Nanobody variants against ferrous iron transport protein A

The target was ferrous iron transport protein A from Desulfovibrionaceae, a small protein associated with bacterial iron uptake. The site on it combined a largely hydrophobic patch of β-strands with the loop at the start of the chain.

Target sequence, possibly one domain of the protein: MSFRKTLRTVGAGENAFVVAVDAGWKARTRLESLGIIPGVEIDVLNNGGGPLIVSVGEGRIMVERGIAEKVLVA

Starting binder, a nanobody of 123 residues: EVQLVESGGGLVKPGGSLRLSCAASGFTSSNDSMAWFRQAPGKEREFVSAIILSRLTYYADSVKGRFTISRDNAKNSLYLQMNSLRAEDTAVYYCARAPRPTTDFLVSDMDYWGQGTLVTVSS

Predicted starting complex, target first:
Amino acid sequence: MSFRKTLRTVGAGENAFVVAVDAGWKARTRLESLGIIPGVEIDVLNNGGGPLIVSVGEGRIMVERGIAEKVLVA
Amino acid sequence: EVQLVESGGGLVKPGGSLRLSCAASGFTSSNDSMAWFRQAPGKEREFVSAIILSRLTYYADSVKGRFTISRDNAKNSLYLQMNSLRAEDTAVYYCARAPRPTTDFLVSDMDYWGQGTLVTVSS
């Protein structure tokens, strides 16, 4: 049974609750250093077909769509 | 060592209710996933419900609206409130734990299992 939803599918103006980062060690470590870790809430500022722009804590970061597919959310 | 012990199973008529408990002992972290699975005679073990990060709940379609999962971290306990029981809910119910949050809830992802508690729903 799978309930897979990723950050890539979260629309602008919505938030997402991070469940897991389903990525290799290097990508996971990079995302986690930016604050994208299980239990964190992310606000999506832009998702118009290019890279996502998200707010994590007080920071804003750009997340490539391929990377956003590896961030499992609820 | 982690041990999981289920209780609360029994015989109940259709439409009835039961509350299952799973007592966990040993180390657990808030990052784990806990879940209920069930296995009817002659069938494969199937996912019923899960709670992850102590707050996100998931349900198989067959039990949505009838079953409620909850977790008490202070007591290291997992619960399954089962309402509006049907004959097809008859199964051995297992408590299970995975060490990391997940949304896949595969049997192979669980590293600890309880021994099971039997629920029989019959007229």
């Amino acid at each position: 049974m799978s309930f897979r939803k990723t950050l890539r599918t979260v629309g602008a103006g919505e938030n997402a609750f991070v469940v897991a980062v389903d990525a290799g060690w290097k990508a996971r470590t990079r995302l986690e250093s930016l604050g994208i870790i299980p239990g964190v809430e992310i606000d999506v500022l832009n998702n118009g077909g290019g890279p996502l722009i998200v707010s994590v804590g007080e920071g804003r970061i750009m997340v490539e769509r391929g990377i956003a597919e590896k961030v499992l959310v609820a | 060592e982690v041990q999981l012990v289920e209780s609360g199973g029994g015989l109940v008529k259709p439409g009835g209710s039961l509350r299952l408990s799973c007592a966990a002992s040993g180390f657990t972290s808030s990052n784990d996933s806990m879940a209920w699975f069930r296995q009817a005679p002659g069938k494969e073990r199937e996912f019923v419900s899960a709670i992850i990060l102590s707050r996100l709940t998931y349900y198989a379609d067959s039990v949505k609206g009838r079953f409620t999962i909850s977790r008490d971290n202070a007591k290291n306990s997992l619960y399954l409130q089962m309402n509006s029981l049907r004959a097809e809910d008859t199964a051995v119910y297992y408590c299970a734990r995975a060490p990391r949050p997940t949304t896949d809830f595969l049997v192979s992802d669980m590293d600890y299992w309880g021994q099971g508690t039997l629920v029989t729903v019959s007229s």

Every structure and binding outcome described here was computed, not measured. Residues are numbered sequentially along each chain, without an antibody numbering scheme.

In the starting model, the binder's CDR2 loop lay against target Phe17, Val19, Ala74 and Phe3. Its CDR3 loop met target Ser2, Phe3 and Val19, and its framework residue Phe47 rested on target Met1 and Phe3. A script chose the mutations, and each mutant was built on the best design so far and compared with it.

1. The first mutant was Leu53→Gln + Asp104→Tyr. Leu53, in CDR2, had rested against target Phe17, while Asp104, in CDR3, had hydrogen-bonded to target Ser2. The pair was predicted to impair binding, and the starting design stayed. No reliable bound structure emerged. Putting a polar amide beside an aromatic ring may have cost hydrophobic contact, but the effects of the two mutations could not be separated.

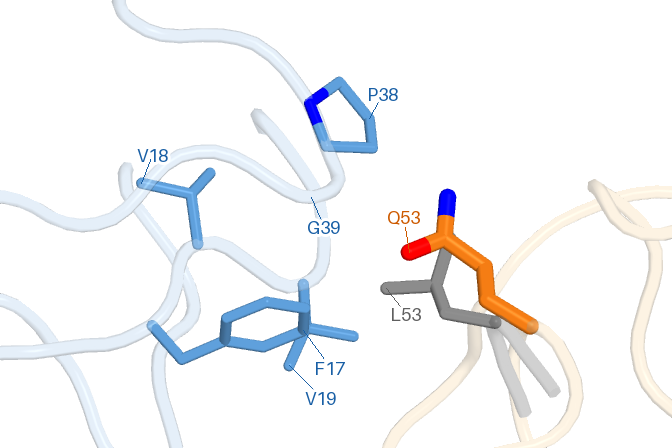
Leu53→Gln is overlaid on the earlier pose near target Phe17, Val19 and Pro38, with the old side chain gray, the new one orange and target residues blue. Throughout, dashed lines are the polar contacts of just the one model drawn; some don't hold up in repeat predictions, and the text doesn't count them.

2. Ile52→Phe changed a CDR2 residue that had been in contact with target Val19. It was predicted to impair binding and was dropped. The nanobody could not be placed with confidence, perhaps because a rigid aromatic ring needed more room than this spot offered.

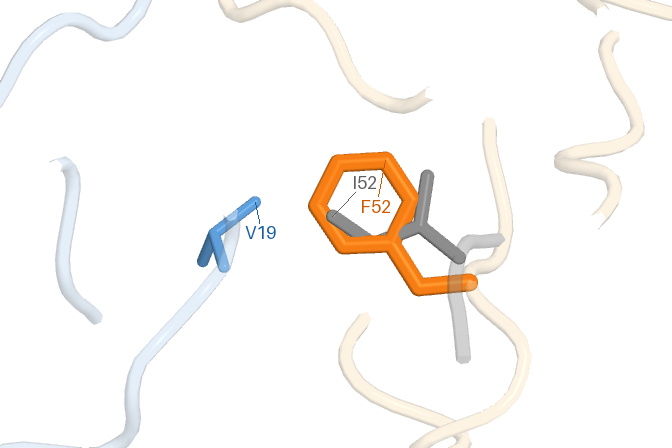
Ile52→Phe is overlaid on the earlier pose beside target Val19.

3. Ile52→Val shortened that same neighbour of target Val19 by one carbon. This was predicted to improve binding greatly, and the mutant became the best design so far. Val52 only grazed target Val19, while binder Pro101 gained a contact with target Pro38. A smaller side chain may have let the surrounding loops settle better, even though it made less contact itself.

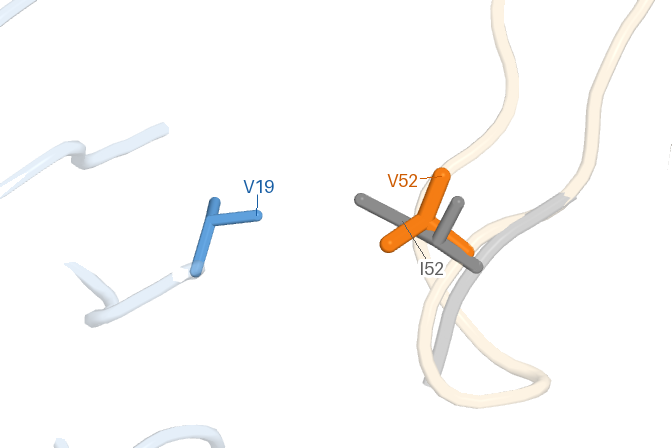
Ile52→Val is shown beside target Val19.

4. With Val52 in place came Tyr59→Ile + Asp104→Met. Tyr59, in CDR2, had just brushed target Phe3, and Asp104 had made its hydrogen bond to target Ser2. Together the mutations were predicted to impair binding severely, and neither was kept. There was no dependable complex to inspect. Methionine is a poor hydrogen-bond partner and isoleucine may have disturbed CDR2, so either could have contributed.

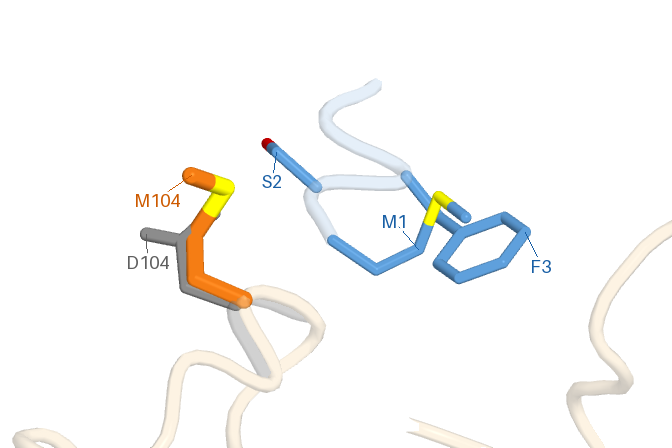
Asp104→Met is superimposed on the earlier pose near target Met1, Ser2 and Phe3.

5. Thr103→Lys altered a CDR3 residue that had touched target Phe3 and Val19 and shared a backbone-to-backbone hydrogen bond with that phenylalanine. Predicted to impair binding strongly, it was set aside. The model gave no trustworthy arrangement of the two proteins. A long, charged side chain probably fitted poorly where compact threonine had nestled among hydrophobic groups.

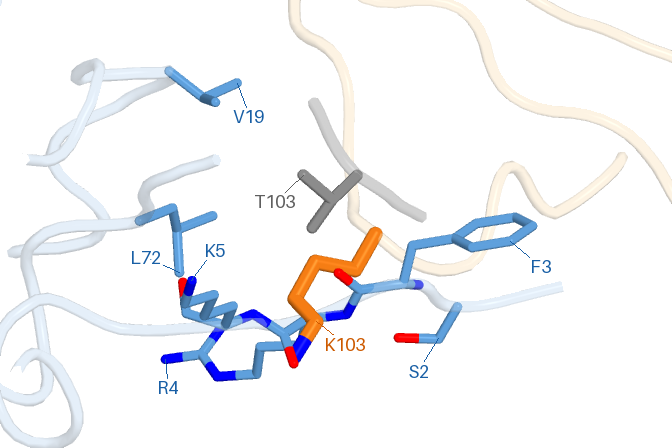
Thr103→Lys is overlaid on the earlier pose among target Phe3, Arg4, Lys5, Val19 and Leu72.

6. Ala98→Leu + Thr103→Val made two changes in CDR3. Ala98 had no consistent contact with the target, whereas Thr103 had engaged target Phe3 and Val19. The combination was predicted to impair binding and was not retained. Val103 kept both packing contacts and reached target Arg4, but the backbone hydrogen bond disappeared. Binder Asp104 traded its bond to target Ser2 for a salt bridge with target Arg4. Target Val19 gained binder Leu56 and lost binder Pro101, and binder Phe47 left target Met1. Valine resembles threonine without the hydroxyl, so that group may have helped position the loop, although Leu98 could also have shifted it.

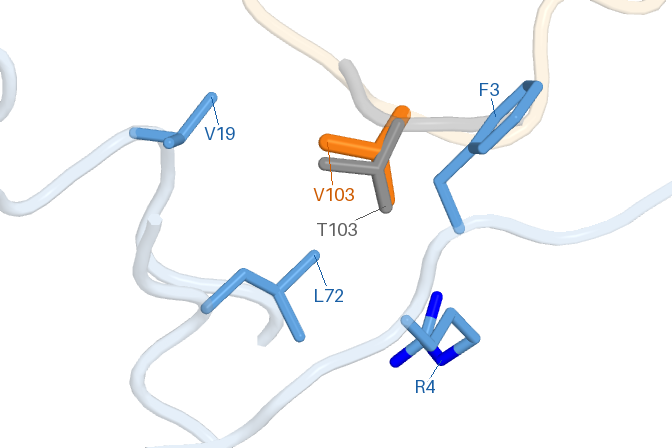
Thr103→Val is shown with target Phe3, Arg4, Val19 and Leu72.

7. Leu53→Thr + Thr103→Ile involved both loops. In the best design so far, Leu53 lay against target Phe17 and Pro38, and Thr103 against target Phe3 and Val19. These mutations were predicted to impair binding sharply and were discarded. No clear binding mode was found. Shorter reach at position 53 and a lost hydroxyl at position 103 were both plausible causes.

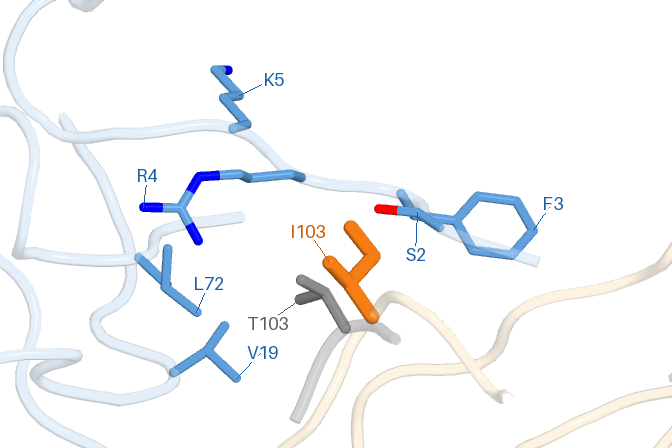
Thr103→Ile is laid over the earlier pose near target Phe3, Arg4, Val19 and Leu72.

8. Val52→Trp put the largest side chain where valine had made only glancing contact with target Val19. It was predicted to impair binding severely, so valine stayed. The binder's placement was uncertain, but the pattern suggested limited space: valine had outperformed isoleucine, and both aromatic replacements had lost ground.

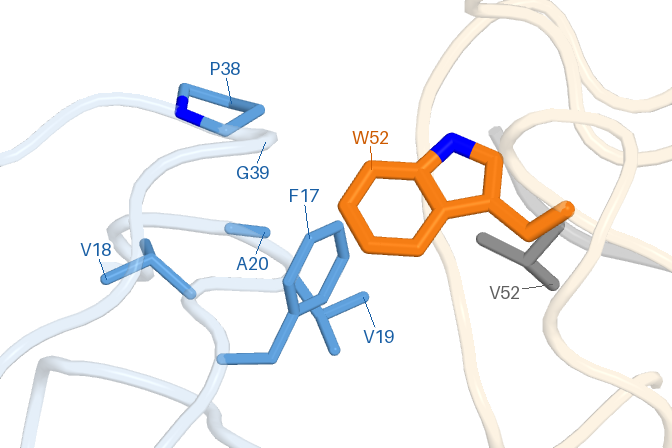
Val52→Trp is overlaid on the earlier pose near target Phe17, Val19, Ala20 and Pro38.

9. Next door, Leu53→Trp replaced the side chain that leaned on target Phe17 and Pro38. The mutation was predicted to impair binding greatly and went no further. It yielded no convincing complex. Aromatic rings can stack favorably, but the bulky indole may not have fitted the space that leucine occupied.

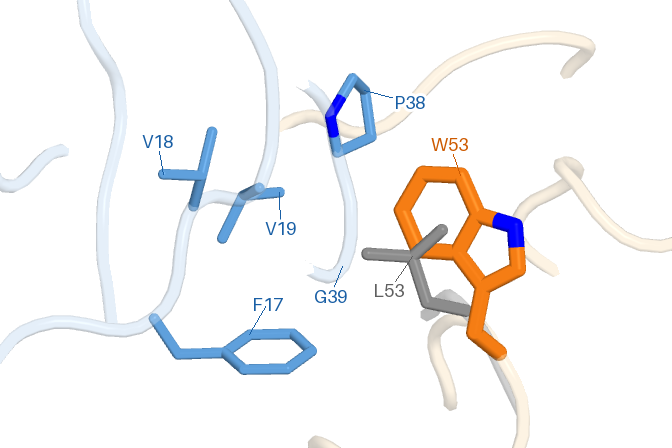
Leu53→Trp is superimposed on the earlier pose beside target Phe17, Val19 and Pro38.

10. Asp104→Thr + Phe105→Trp changed the part of CDR3 facing the target's N-terminus. Asp104 had bonded to target Ser2, while Phe105 had touched target Phe3 and formed a backbone-to-backbone hydrogen bond with target Met1. The pair was rejected, as it was predicted to impair binding by a wide margin. Without a reliable structure, the cause remained open. One possibility was that the larger ring pushed the two backbones apart.

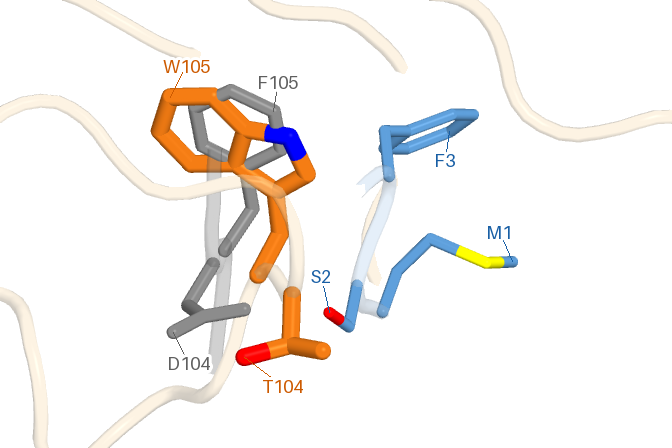
Asp104→Thr + Phe105→Trp is overlaid on the earlier pose near target Met1, Ser2 and Phe3.

11. Then came Leu56→Asp + Thr103→Tyr. Leu56, in CDR2, had covered target Phe17 and Ala74, and Thr103 had sat against target Phe3 and Val19. This combination was predicted to impair binding heavily and was left behind. The bound position could not be established. Burying a carboxylate against nonpolar groups is costly, and tyrosine is much bulkier than threonine, so either mutation might have been responsible.

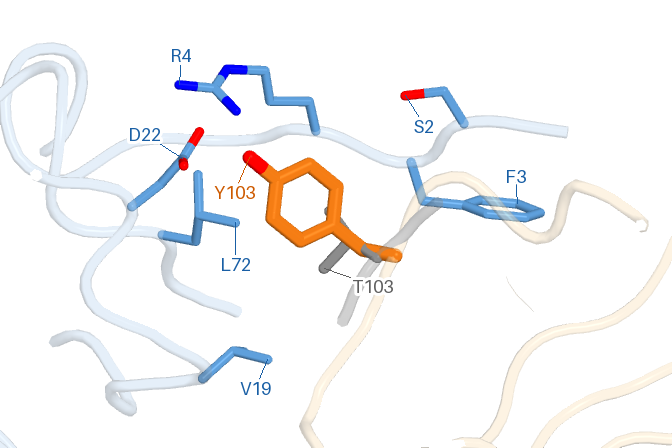
Thr103→Tyr is laid over the earlier pose among target Phe3, Val19, Asp22 and Leu72.

12. Leu56→Val placed a shorter hydrophobic residue at the contact with target Phe17 and Ala74. It was predicted to improve binding and was carried forward alongside Val52. Val56 kept both partners and added target Val19, against which binder Val52 and Leu53 now packed too, while binder Pro101 lost touch with it. Binder Thr103 gained a further hydrogen bond to the backbone of target Phe3. The smaller residue seemingly let CDR2 close more snugly over the strands.

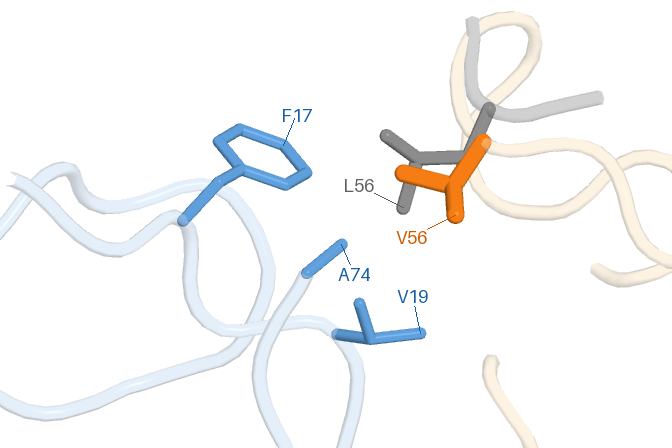
Leu56→Val is shown with target Phe17, Val19 and Ala74.

13. Pro101→Phe replaced the CDR3 proline that had rested on target Pro38. The change was predicted to impair binding strongly, and proline remained. Phe101 did find contacts, with target Val19, Ala20 and Leu72. However, binder Thr103 lost target Val19 and Leu72 along with its newly gained hydrogen bond, and now touched target Arg4. The ring appeared to displace threonine, so its own contacts probably came at a neighbour's expense.

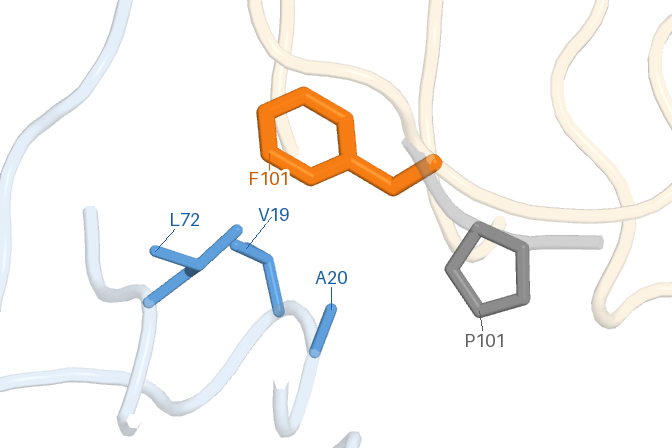
Pro101→Phe is shown near target Val19, Ala20 and Leu72, with the old binder overlaid on the new pose.

14. Asn31→Asp + Thr103→Val paired a CDR1 position lacking any stable target contact with the threonine that now touched target Phe3, Val19 and Leu72 and bonded to the Phe3 backbone. The two were predicted to impair binding and were not adopted. Val103 preserved the packing and added target Arg4, but made no hydrogen bonds to the target. Binder Phe105 also lost its backbone bond to target Met1. The salt bridge from binder Asp104 to target Arg4 reappeared, apparently without compensating. Both Val103 mutants thus pointed to a role for the hydroxyl, though neither tested it alone.

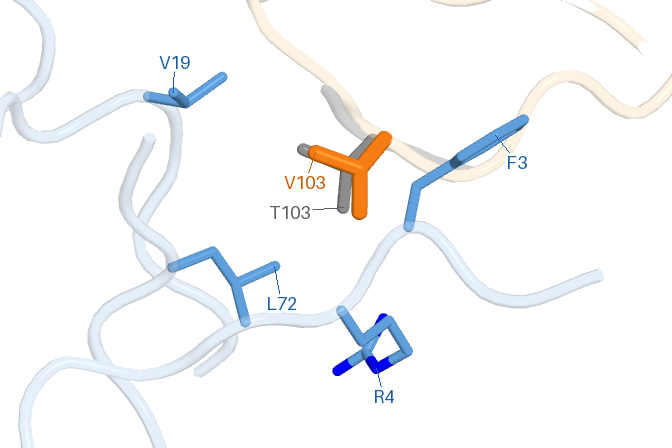
Thr103→Val is shown among target Phe3, Arg4, Val19 and Leu72.

15. Tyr59→Pro + Leu106→Phe changed two residues at the fringe of the interface. Tyr59 had skimmed target Phe3, and Leu106, in CDR3, had scarcely reached target Met1. Predicted to improve binding, both mutations joined the best design so far. Pro59 still made only faint contact with target Phe3, but Phe106 lay against target Met1 and Ser2, and binder Tyr58 gained target Val19. The ring may have filled a gap, or proline may have steadied its neighbour; the gain could be assigned only to the pair.

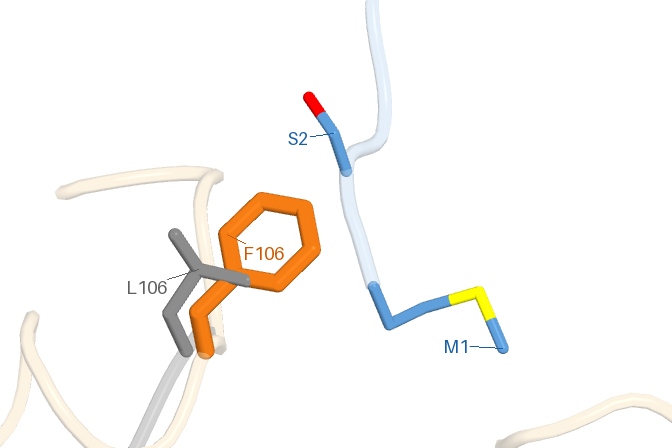
Leu106→Phe is shown beside target Met1 and Ser2.

16. Arg55→Pro changed a CDR2 residue that had lain along target Phe17 and formed a salt bridge with target Glu41. This proline was predicted to impair binding severely, so arginine was kept. No well-defined complex resulted. Proline offers neither arginine's reach nor its charge, and it restricts the backbone, any of which could have explained the loss.

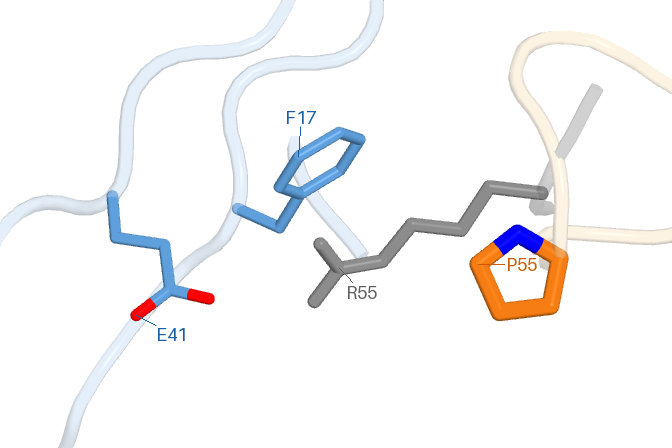
Arg55→Pro is overlaid on the earlier pose near target Phe17 and Glu41.

17. Thr103→Gln + Phe106→Ile replaced the threonine held against target Phe3, Val19 and Leu72, and the ring covering target Met1 and Ser2. The pair was predicted to impair binding and was dropped. Gln103 touched target Phe3, Arg4 and Leu72, but its hydrogen bonds went to the backbone of target Lys5 and Val73 instead of Phe3. Ile106 made no lasting contact. Target Val19 lost binder Val56 and Tyr58 while regaining binder Pro101, and binder Asp104 no longer bonded to target Ser2. The longer glutamine may have shifted the interface, with loss of the ring perhaps adding to the cost.

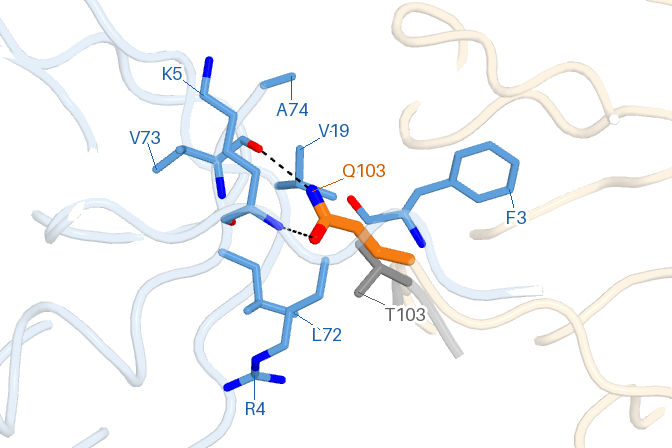
Thr103→Gln is shown with target Phe3, Arg4, Lys5, Leu72 and Val73.

18. Asp104→Gln put a longer, neutral residue in place of the hydrogen-bond partner of target Ser2. It was predicted to leave binding essentially unchanged, and aspartate stayed. Gln104 only brushed target Met1 and Ser2. The hydrogen bond therefore seemed dispensable, a reason not to blame its loss alone for the earlier double mutants involving this position.

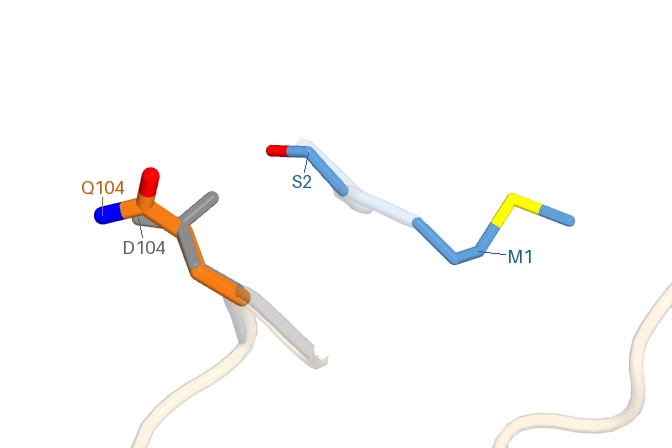
Asp104→Gln is shown beside target Met1 and Ser2.

The best design overall was mutant 15, which carried Ile52→Val + Leu56→Val + Tyr59→Pro + Leu106→Phe. Together these mutations were predicted to improve binding greatly over the start, and the interface was modelled with confidence.

Final sequence: EVQLVESGGGLVKPGGSLRLSCAASGFTSSNDSMAWFRQAPGKEREFVSAIVLSRVTYPADSVKGRFTISRDNAKNSLYLQMNSLRAEDTAVYYCARAPRPTTDFFVSDMDYWGQGTLVTVSS

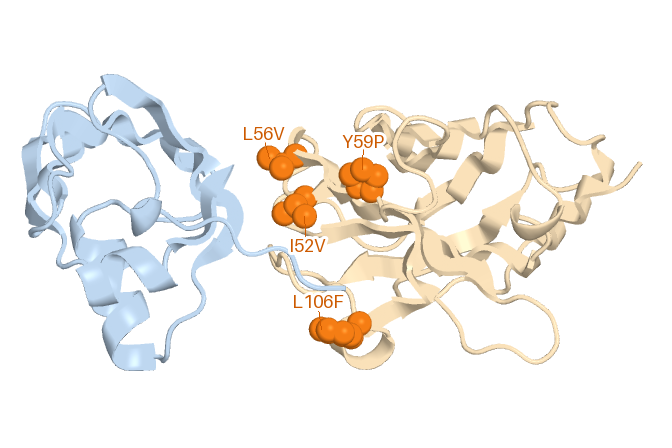
The whole final complex is shown with the target pale blue, the binder pale orange and the side chains that differ from the start as orange spheres.

Against the target's hydrophobic patch of Phe17, Val19, Pro38 and Ala74, the predictions favored modestly sized aliphatic side chains in CDR2: valine at 52 and 56, and leucine at 53. Beside them, binder Arg55 supplied both packing on target Phe17 and a charge to pair with target Glu41, while binder Tyr58 spanned target Phe3 and Val19.

Along the target's N-terminal loop, they favored threonine at binder position 103, compact enough to fit and able to hydrogen-bond to the target backbone. Proline at 101 appeared to leave it room. Binder Phe47, Phe105 and Phe106 provided aromatic cover for the target's first three residues, although Phe47 was never varied and the gain with Phe106 came together with Pro59. Position 104 accepted either aspartate or glutamine.

The predictions argued against aromatic bulk at binder positions 52, 53 and 101, proline at 55 and lysine at 103. Less directly, the double mutants argued against polar residues at 53 and 56 and the other replacements tried at 103. Overall, they favored a close hydrophobic fit that preserved the hydrogen bonds to the target's backbone over new contacts that displaced them.